# Fitting a helical minibinder to a Streptomyces DUF4326 protein

The target, a DUF4326 domain-containing protein from Streptomyces, poses a problem of mixed chemistry. Its site spreads tryptophans, phenylalanines and aliphatic side chains across helices, strands and loops, with glutamates and arginines among them. A binder must cover nonpolar surface while leaving each charged group either a partner or access to water.

Target sequence: MLASEPPARPSPPRRIQRRRTKGWRAPARARYVGRGTRWGNPWVVVQTRAGWAVNWVGEGSPSPEWTASTDNQRAAHVMAVGLYREFAERTVGFATRARVELAGRDLMCWCPPEVPCHVDVLLELASKTGEEA

The starting binder has 72 residues, arranged as two helices and an aspartate-rich tail.

Starting sequence: QASFREELKEFQERVLRRFAENPSPAARAEFRRAVREFTEFHADEFQNWWLSRARRADRDDDDDDDDDDDDQ

This is the structural model for those sequences.
């Protein structure tokens, strides 16, 4: 259901970094969509001896023998988000469920705002249904 | 499962390294195609993970480590 019915255009939902600093509190209407939730990215950027790589969270802890692919941490995050996007786009019902559960809400994870993050995919999917069928 | 882990490792050594070294338009197109093919090949594993999390999604995030890397 559409939870937003105000006559004025509300501020677009935004990505929020969850923090552990003393005194920080999550905004009241923010939804956590990170690890542990159904919305979390199962593709985890990990640091190995050779640099940055992407691991599947279903395999547990990252293995040190991964010969990681790049010195470029950002490229690893771009890959993790790309894998998430392809999964989300091909999974029947994913976008519909994202709109039902997440539309109109700020979305929160631990990622710093400058890092590519799966939250950006979720924000996009949750808003797209209001733009085009 | 060793096959998926090995394929993920080989996928990254081939695809991520090439993209990270030279992110030209052609490299970006190849990266997107490769990611799509990899996701299609493993679609059952990803969908099973998604459905498993859906059955547990209404509980607290008790698997969430507040101090660990999350969705990096």
């Amino acid at each position: 259901m559409l939870a937003s019915e105000p006559p004025a255009r509300p501020s677009p939902p935004r990505r929020i970094q969850r923090r552990r600093t003393k005194g920080w509190r999550a905004p009241a209407r923010a939804r956590y969509v990170g690890r542990g939730t159904r919305w979390g990215n199962p593709w985890v950027v990990v640091q190995t001896r050779a640099g940055w790589a992407v691991n599947w969270v279903g395999e547990g802890s990252p293995s040190p023998e991964w010969t990681a692919s790049t010195d470029n941490q950002r490229a690893a995050h771009v890959m993790a988000v790309g894998l998430y996007r392809e999964f989300a786009e091909r999974t029947v019902g994913f976008a519909t469920r994202a709109r039902v559960e997440l539309a109109g809400r700020d979305l929160m994870c631990w990622c710093p705002p400058e890092v590519p993050c799966h939250v950006d995919v979720l924000l996009e999917l949750a808003s797209k249904t209001g733009e085009e069928a | 499962q060793a096959s998926f882990r090995e394929e993920l490792k080989e996928f990254q050594e081939r695809v991520l390294r090439r993209f990270a070294e030279n992110p030209s338009p052609a490299a970006r197109a190849e990266f997107r195609r490769a990611v799509r093919e990899f996701t299609e090949f493993h679609a059952d594993e990803f969908q099973n993970w998604w459905l498993s999390r859906a059955r547990r999604a209404d509980r607290d995030d008790d698997d969430d480590d507040d101090d660990d890397d999350d969705d990096q």

All structures and binding outcomes here come from computed models of the complex, not from measurement. Each mutant is made from, and compared with, the parent, meaning the best design so far.

## 1. K9R + D63Q + D67Q

In the binder's first helix, Lys9 lies against target Trp66, while Asp63 and Asp67 in the tail have no steady partners. The three changes together are predicted to be neutral, and the starting design remains the parent. Arg9 still meets Trp66 and the glutamines stay free, suggesting that either long, basic side chain can cover this ring.

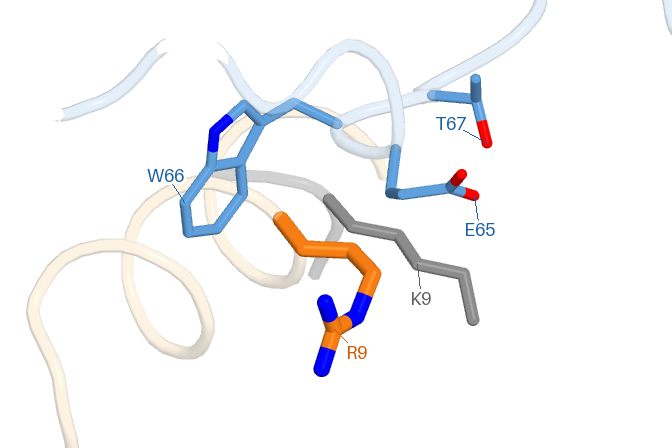
K9R beside target Glu65, Trp66 and Thr67, with the old side chain gray, the new one orange and target residues blue. In every panel, a dashed line is a polar contact in that particular model; a bond that most other predictions lack is treated as absent in the text.

## 2. Q1R + W50E

Binder Gln1 makes no lasting contact, whereas Trp50, in the second helix, touches target Trp39, Phe87, Thr91 and Phe94. This mutant is predicted to bind worse and is dropped. It has no reliable modelled position on the target. A carboxylate probably suits these aromatic surroundings poorly, although the two changes are not tested separately.

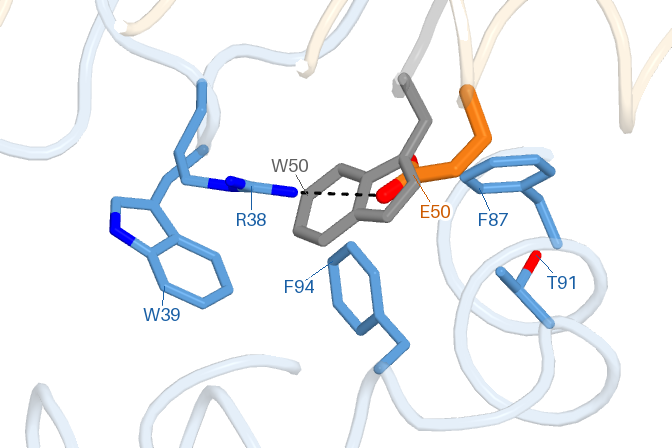
W50E with target Arg38, Trp39, Phe87, Thr91 and Phe94.

## 3. Q12I + F19H

On the binder's first helix, Gln12 hydrogen-bonds to the backbone of target Val54 and touches Ala53, Trp66 and Met79. Binder Phe19 covers target Ala75 and Val78. The pair comes out behind in the prediction, with its placement uncertain. Isoleucine cannot supply the side-chain hydrogen bond, and histidine is more polar than phenylalanine; either could contribute.

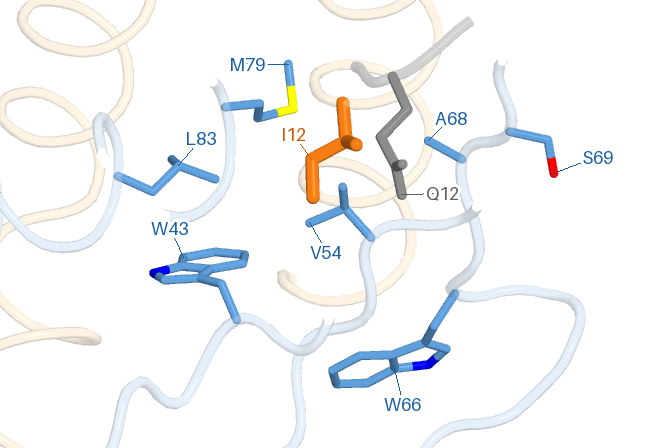
Q12I among target residues including Val54, Trp66 and Met79.

## 4. V15F + L16V + F19V

These first-helix residues face a target helix and nearby loop: Val15 meets target Met79, Leu16 meets Thr70, Ala75, Ala76 and Met79, and Phe19 meets Ala75 and Val78. The combination is predicted to be damaging, and no dependable arrangement emerges. Since all three positions remain hydrophobic, the likely difficulty is shape, with bulk added at one and removed from the others.

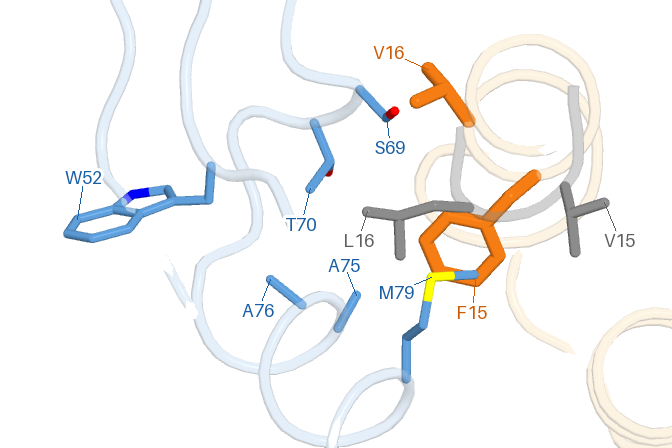
L16V and V15F, laid onto the parent's pose, near target Thr70, Ala75, Ala76 and Met79.

## 5. D64H + D71K

Neither of these tail aspartates steadily engages the target. Replacing them is predicted to be tolerated, without gain, so the parent stands. His64 reaches target Tyr32 and Lys71 remains free. Elsewhere, binder Arg32 approaches the like charge of target Arg85, which may offset any benefit.

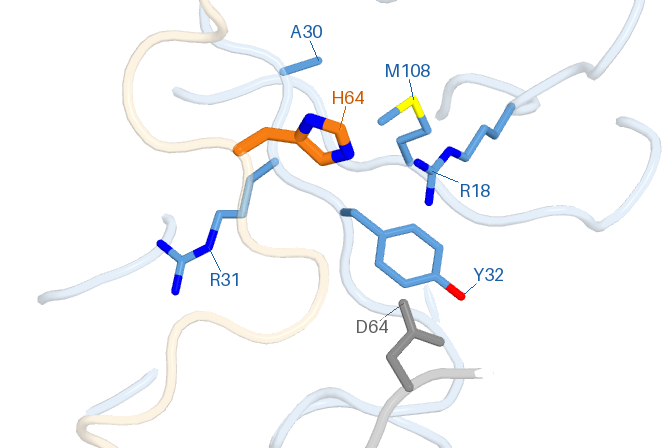
D64H near target Arg18, Arg31 and Tyr32, with the parent laid onto the new pose.

## 6. D64G

Here the binder's unpartnered Asp64 loses its side chain altogether. The mutant comes out level in the prediction and is not kept. Gly64 is also unattached. Some helix contacts lapse, including that of binder Val15 with target Met79, at no apparent cost.

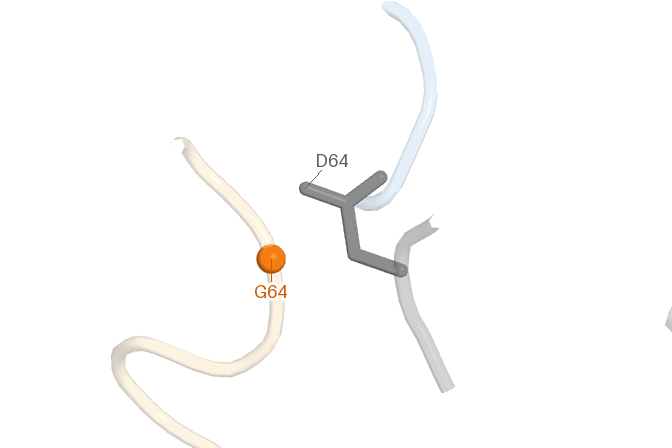
D64G, with the parent overlaid on the new pose and no target residue close enough to draw.

## 7. R36W + F38V + D69A

In the binder's second helix, Arg36 forms a salt bridge with target Glu86, and Phe38 rests against target Trp43 and Leu83. The tail's Asp69 is free. This set is predicted to be deleterious, and its contacts cannot be assigned with confidence. Loss of the charge pair and shrinkage of a hydrophobic side chain are both plausible causes.

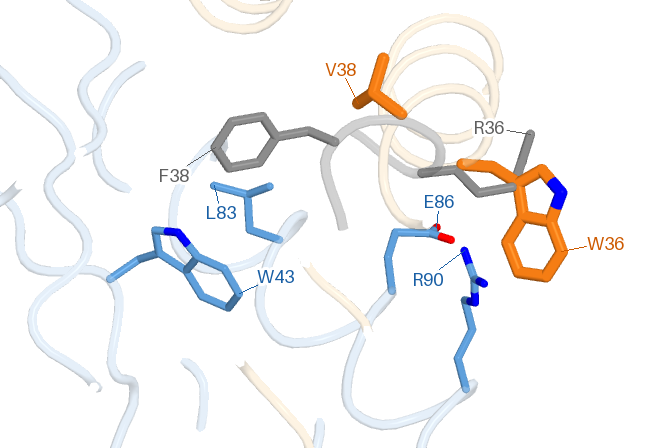
R36W and F38V with target Trp43, Leu83, Glu86 and Arg90.

## 8. D70L

Asp70, near the binder's end, has no regular contact with the target. Leucine is predicted to be neutral, leaving the parent unchanged. It finds no partner either, although the binder shifts and its Arg32 gains a salt bridge to target Glu86. Other contacts disappear, perhaps balancing that gain.

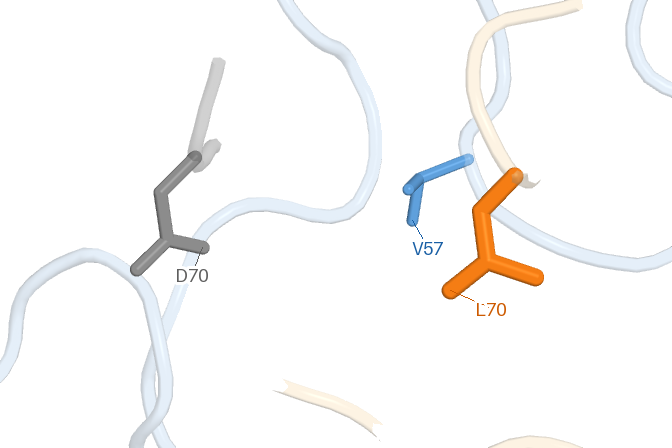
D70L near target Val57, with the parent laid onto the new pose.

## 9. R5F + L8F + E45F

On the binder's first helix, Arg5 holds target Glu59 through a salt bridge and a hydrogen bond to its backbone, while Leu8 touches target Trp43, Trp56 and Trp66. On the second, Glu45 only grazes Trp56. The mutant is predicted to bind far better and becomes the parent.

Phe5 and Phe45 now both lie against target Trp56, and Phe8 contacts target Trp43, Val54 and Leu83. Binder Gln47 also gains a hydrogen bond to the backbone of target Val92. Covering the tryptophan from both helices probably buries enough nonpolar surface to outweigh the lost salt bridge, but no single change can take the credit.

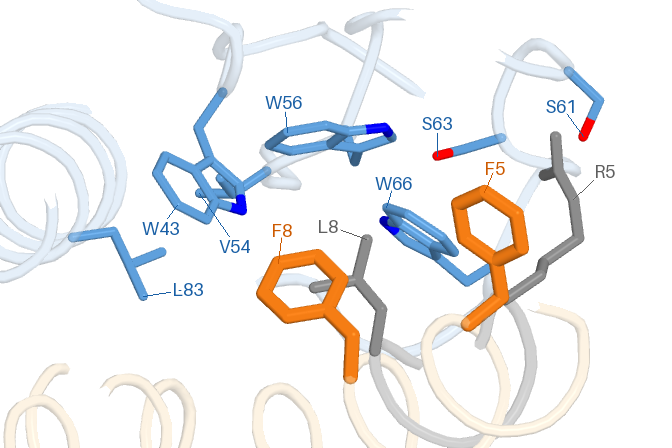
R5F and L8F with target Trp43, Val54, Trp56, Trp66 and Leu83.

## 10. D64G

The tail's Asp64 still lacks a partner in the new parent. Glycine is again predicted to be neutral and is not adopted. It makes no steady contact, consistent with this position contributing little in either background.

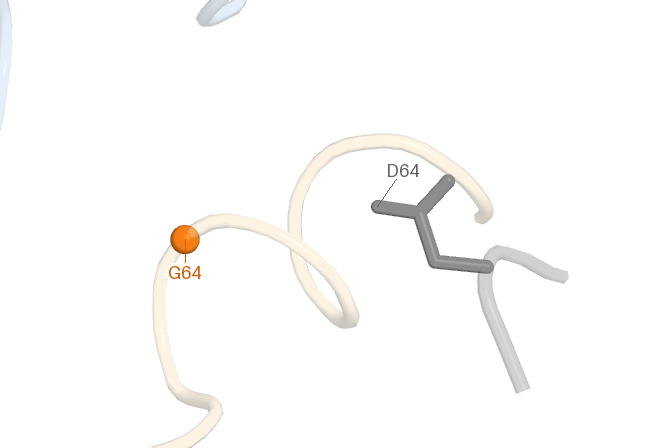
D64G, with the parent superimposed on the new pose and no target residue within drawing range.

## 11. F31W + E40Y

Both changes fall in the binder's second helix, where Phe31 touches target Val78 and Met79, and Glu40 pairs with target Arg90. The prediction puts this mutant behind the parent. Trp31 keeps the old contacts and adds target Gly82; Tyr40 lies against Arg90 but cannot form the salt bridge. That loss may matter, or the larger indole may disturb packing, since binder Val15 leaves Met79.

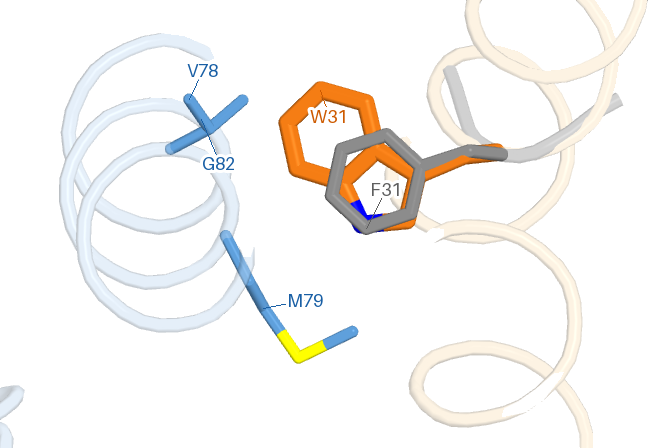
F31W with target Val78, Met79 and Gly82.

## 12. F46Y + R53Q

Further along the same helix, Phe46 contacts target Trp43, Trp56 and Phe87, and Arg53 lies against target Arg38. Together the changes are predicted to be advantageous, and both are carried forward.

Tyr46 and Gln53 keep the same partners, while binder Arg36 gains contact with target Arg90. Glutamine may relieve repulsion between neighboring arginines, and tyrosine preserves the ring while adding a polar edge. The contacts do not show which matters more.

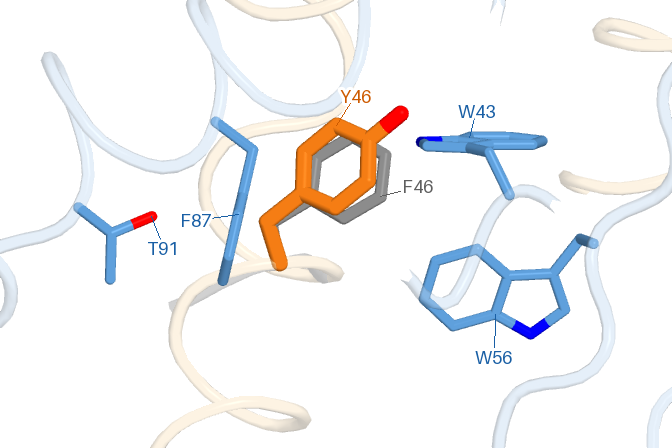
F46Y with target Trp43, Trp56, Phe87 and Thr91.

## 13. F19I + F45L

Two binder rings become aliphatic: Phe19, against target Ala75 and Val78, and Phe45, against target Trp56. The result is predicted to bind far worse and is discarded. Ile19 retains only Val78, Leu45 still touches Trp56, and binder Gln47 no longer nestles against target Val92. The smaller side chains probably cover less surface, even where a contact survives.

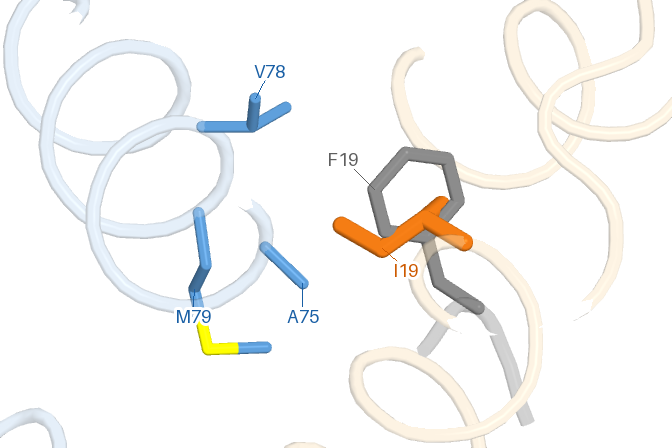
F19I with target Ala75, Val78 and Met79.

## 14. T39S

Thr39, midway along the binder's second helix, touches target Glu86. Serine, which keeps the hydroxyl but lacks the methyl group, is predicted to be beneficial, and this mutant becomes the parent.

Ser39 meets both Glu86 and Arg90 of the target. Binder Phe8, Phe11 and Phe38 gain contacts with target Asn55, Met79 and Leu83, respectively, while binder Arg36 leaves Arg90 and Tyr46 leaves target Trp56. The gain belongs to this one change; removing the branch may let the helices settle more comfortably against the site.

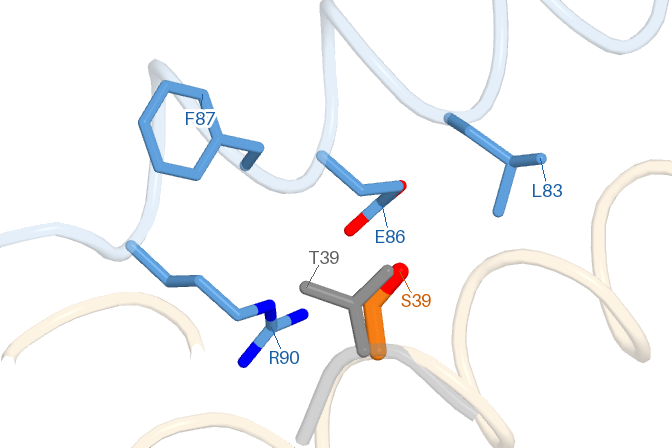
T39S with target Leu83, Glu86, Phe87 and Arg90.

## 15. D65P

Asp65 is another tail residue without a steady partner. Proline is predicted to be tolerated but no better, and is not retained. It touches target Tyr32, and its backbone hydrogen-bonds to target Arg18. The cost of ordering a flexible tail may cancel the value of such contacts.

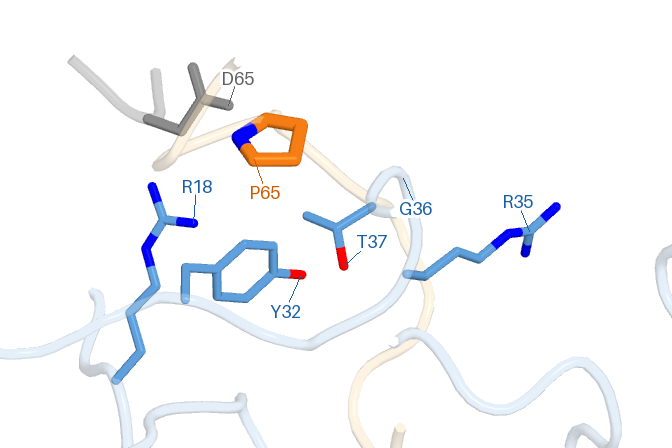
D65P near target Arg18, Tyr32 and Arg35, with the parent laid onto the new pose.

## 16. D70L

In this parent too, binder Asp70 has no lasting hold on the target. The leucine mutant comes out even in the prediction, so the parent stays. Leu70 remains free, while binder Asp61 approaches both Arg31 and Glu101 of the target, an attraction and a repulsion that may cancel.

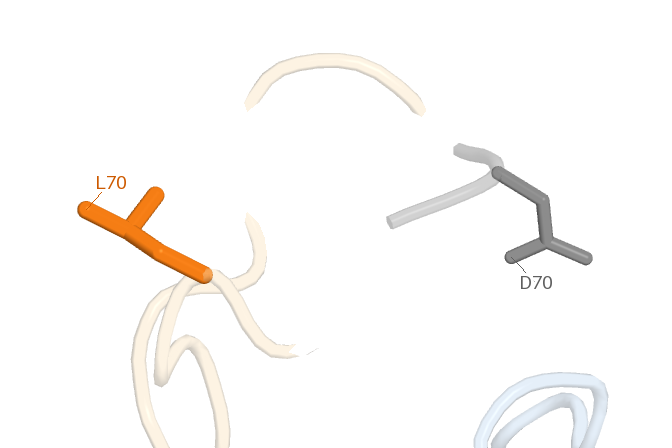
D70L, with the parent overlaid on the new pose and no target residue near enough to show.

## 17. F8L + Y46F

Two binder positions return to their starting residues. In the parent, Phe8 touches target Trp43, Val54, Asn55 and Leu83, and Tyr46 touches target Trp43, Phe87 and Arg90. The double reversion is predicted to be strongly deleterious.

Leu8 reaches only Trp43 and Trp66, Phe46 exchanges Arg90 for Trp56, and binder Trp50 loses target Trp39. At least one of the parent's two residues therefore appears important, perhaps through the reach of the Phe8 ring or the polar tip of Tyr46.

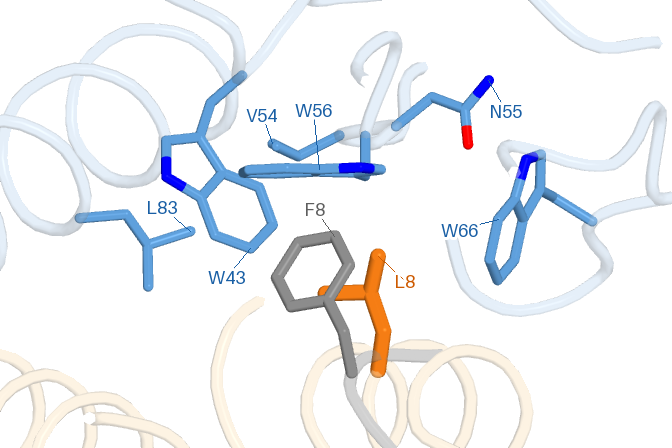
F8L with target Trp43, Val54, Asn55, Trp56, Trp66 and Leu83.

## 18. R36Y + W49I + W50V

In the binder's second helix, Arg36 pairs with target Glu86, and Trp49 covers target Pro42, Trp56 and Phe87. Its neighbor Trp50 sits among target Arg38, Trp39, Phe87, Thr91, Phe94 and Arg97. This mutant falls far behind in the prediction and cannot be placed reliably. Small branched side chains probably cannot replace broad indoles, although the missing salt bridge could also contribute.

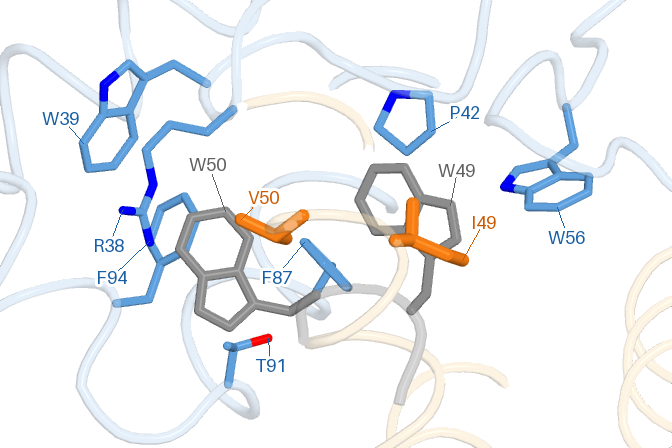
W50V and W49I with target Trp39, Pro42, Trp56, Phe87 and Phe94.

## 19. D65E

This change lengthens the binder's unengaged Asp65 by a methylene group and preserves its charge. It is predicted to be neutral, and the parent is kept. Glu65 likewise finds no stable partner, as might be expected in a mobile tail.

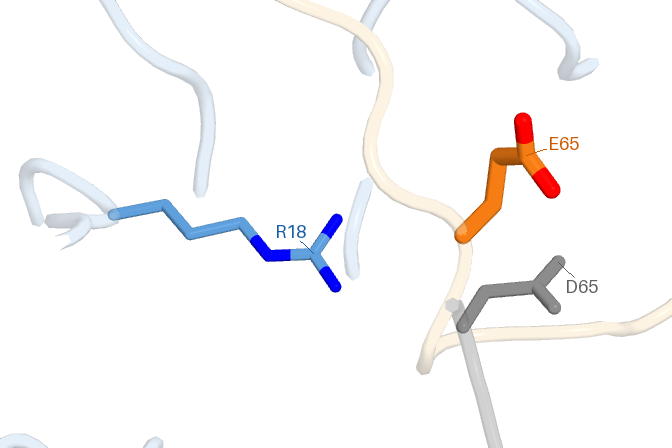
D65E near target Arg18.

## The resulting design

The best design is mutant 14, which carries R5F + L8F + T39S + E45F + F46Y + R53Q. It is predicted to bind far better than the start, and its interface is modelled with confidence.

Final sequence: QASFFEEFKEFQERVLRRFAENPSPAARAEFRRAVREFSEFHADFYQNWWLSQARRADRDDDDDDDDDDDDQ

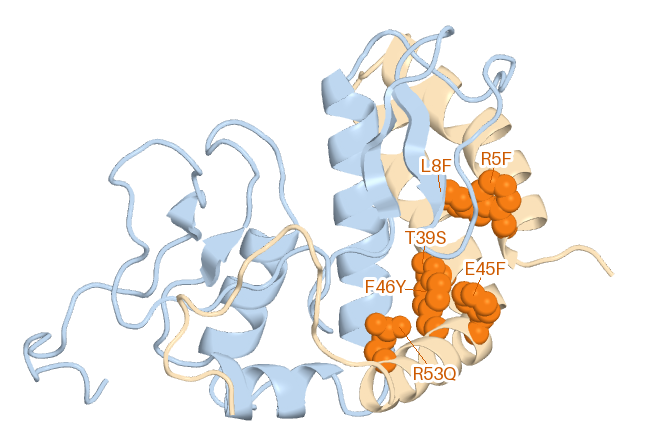
The final complex, with the target pale blue, the binder pale orange and side chains that differ from the start as orange spheres.

## What this target wants from a binder

The predictions favor broad aromatic coverage of target Trp43, Trp56, Leu83 and Phe87. The binder supplies it with phenylalanines at positions 4, 5, 8, 38 and 45, tyrosine at 46, and tryptophans at 49 and 50, the last reaching target Trp39 and Phe94. Against target Ala75, Val78 and Met79, they favor the nonpolar shapes of binder Val15, Leu16, Phe19 and Phe31. Most of this evidence comes from combined changes, so it supports groups of residues more firmly than individuals.

The favored polar residues have specific partners. Binder Gln12 and Gln47 hydrogen-bond to the backbones of target Val54 and Val92, while binder Arg36 and Glu40 complement target Glu86 and Arg90. Beside those salt bridges, serine is preferred to threonine at binder position 39. Uncharged Gln53 may also suit the neighborhood of target Arg38.

The predictions argue against combinations that shrink the interface rings, put a charge in place of binder Trp50, or remove the partners of target Val54, Glu86 and Arg90. Added bulk alone is no guarantee of improvement, and changes confined to the acidic tail bring no predicted gain, even when they create contacts.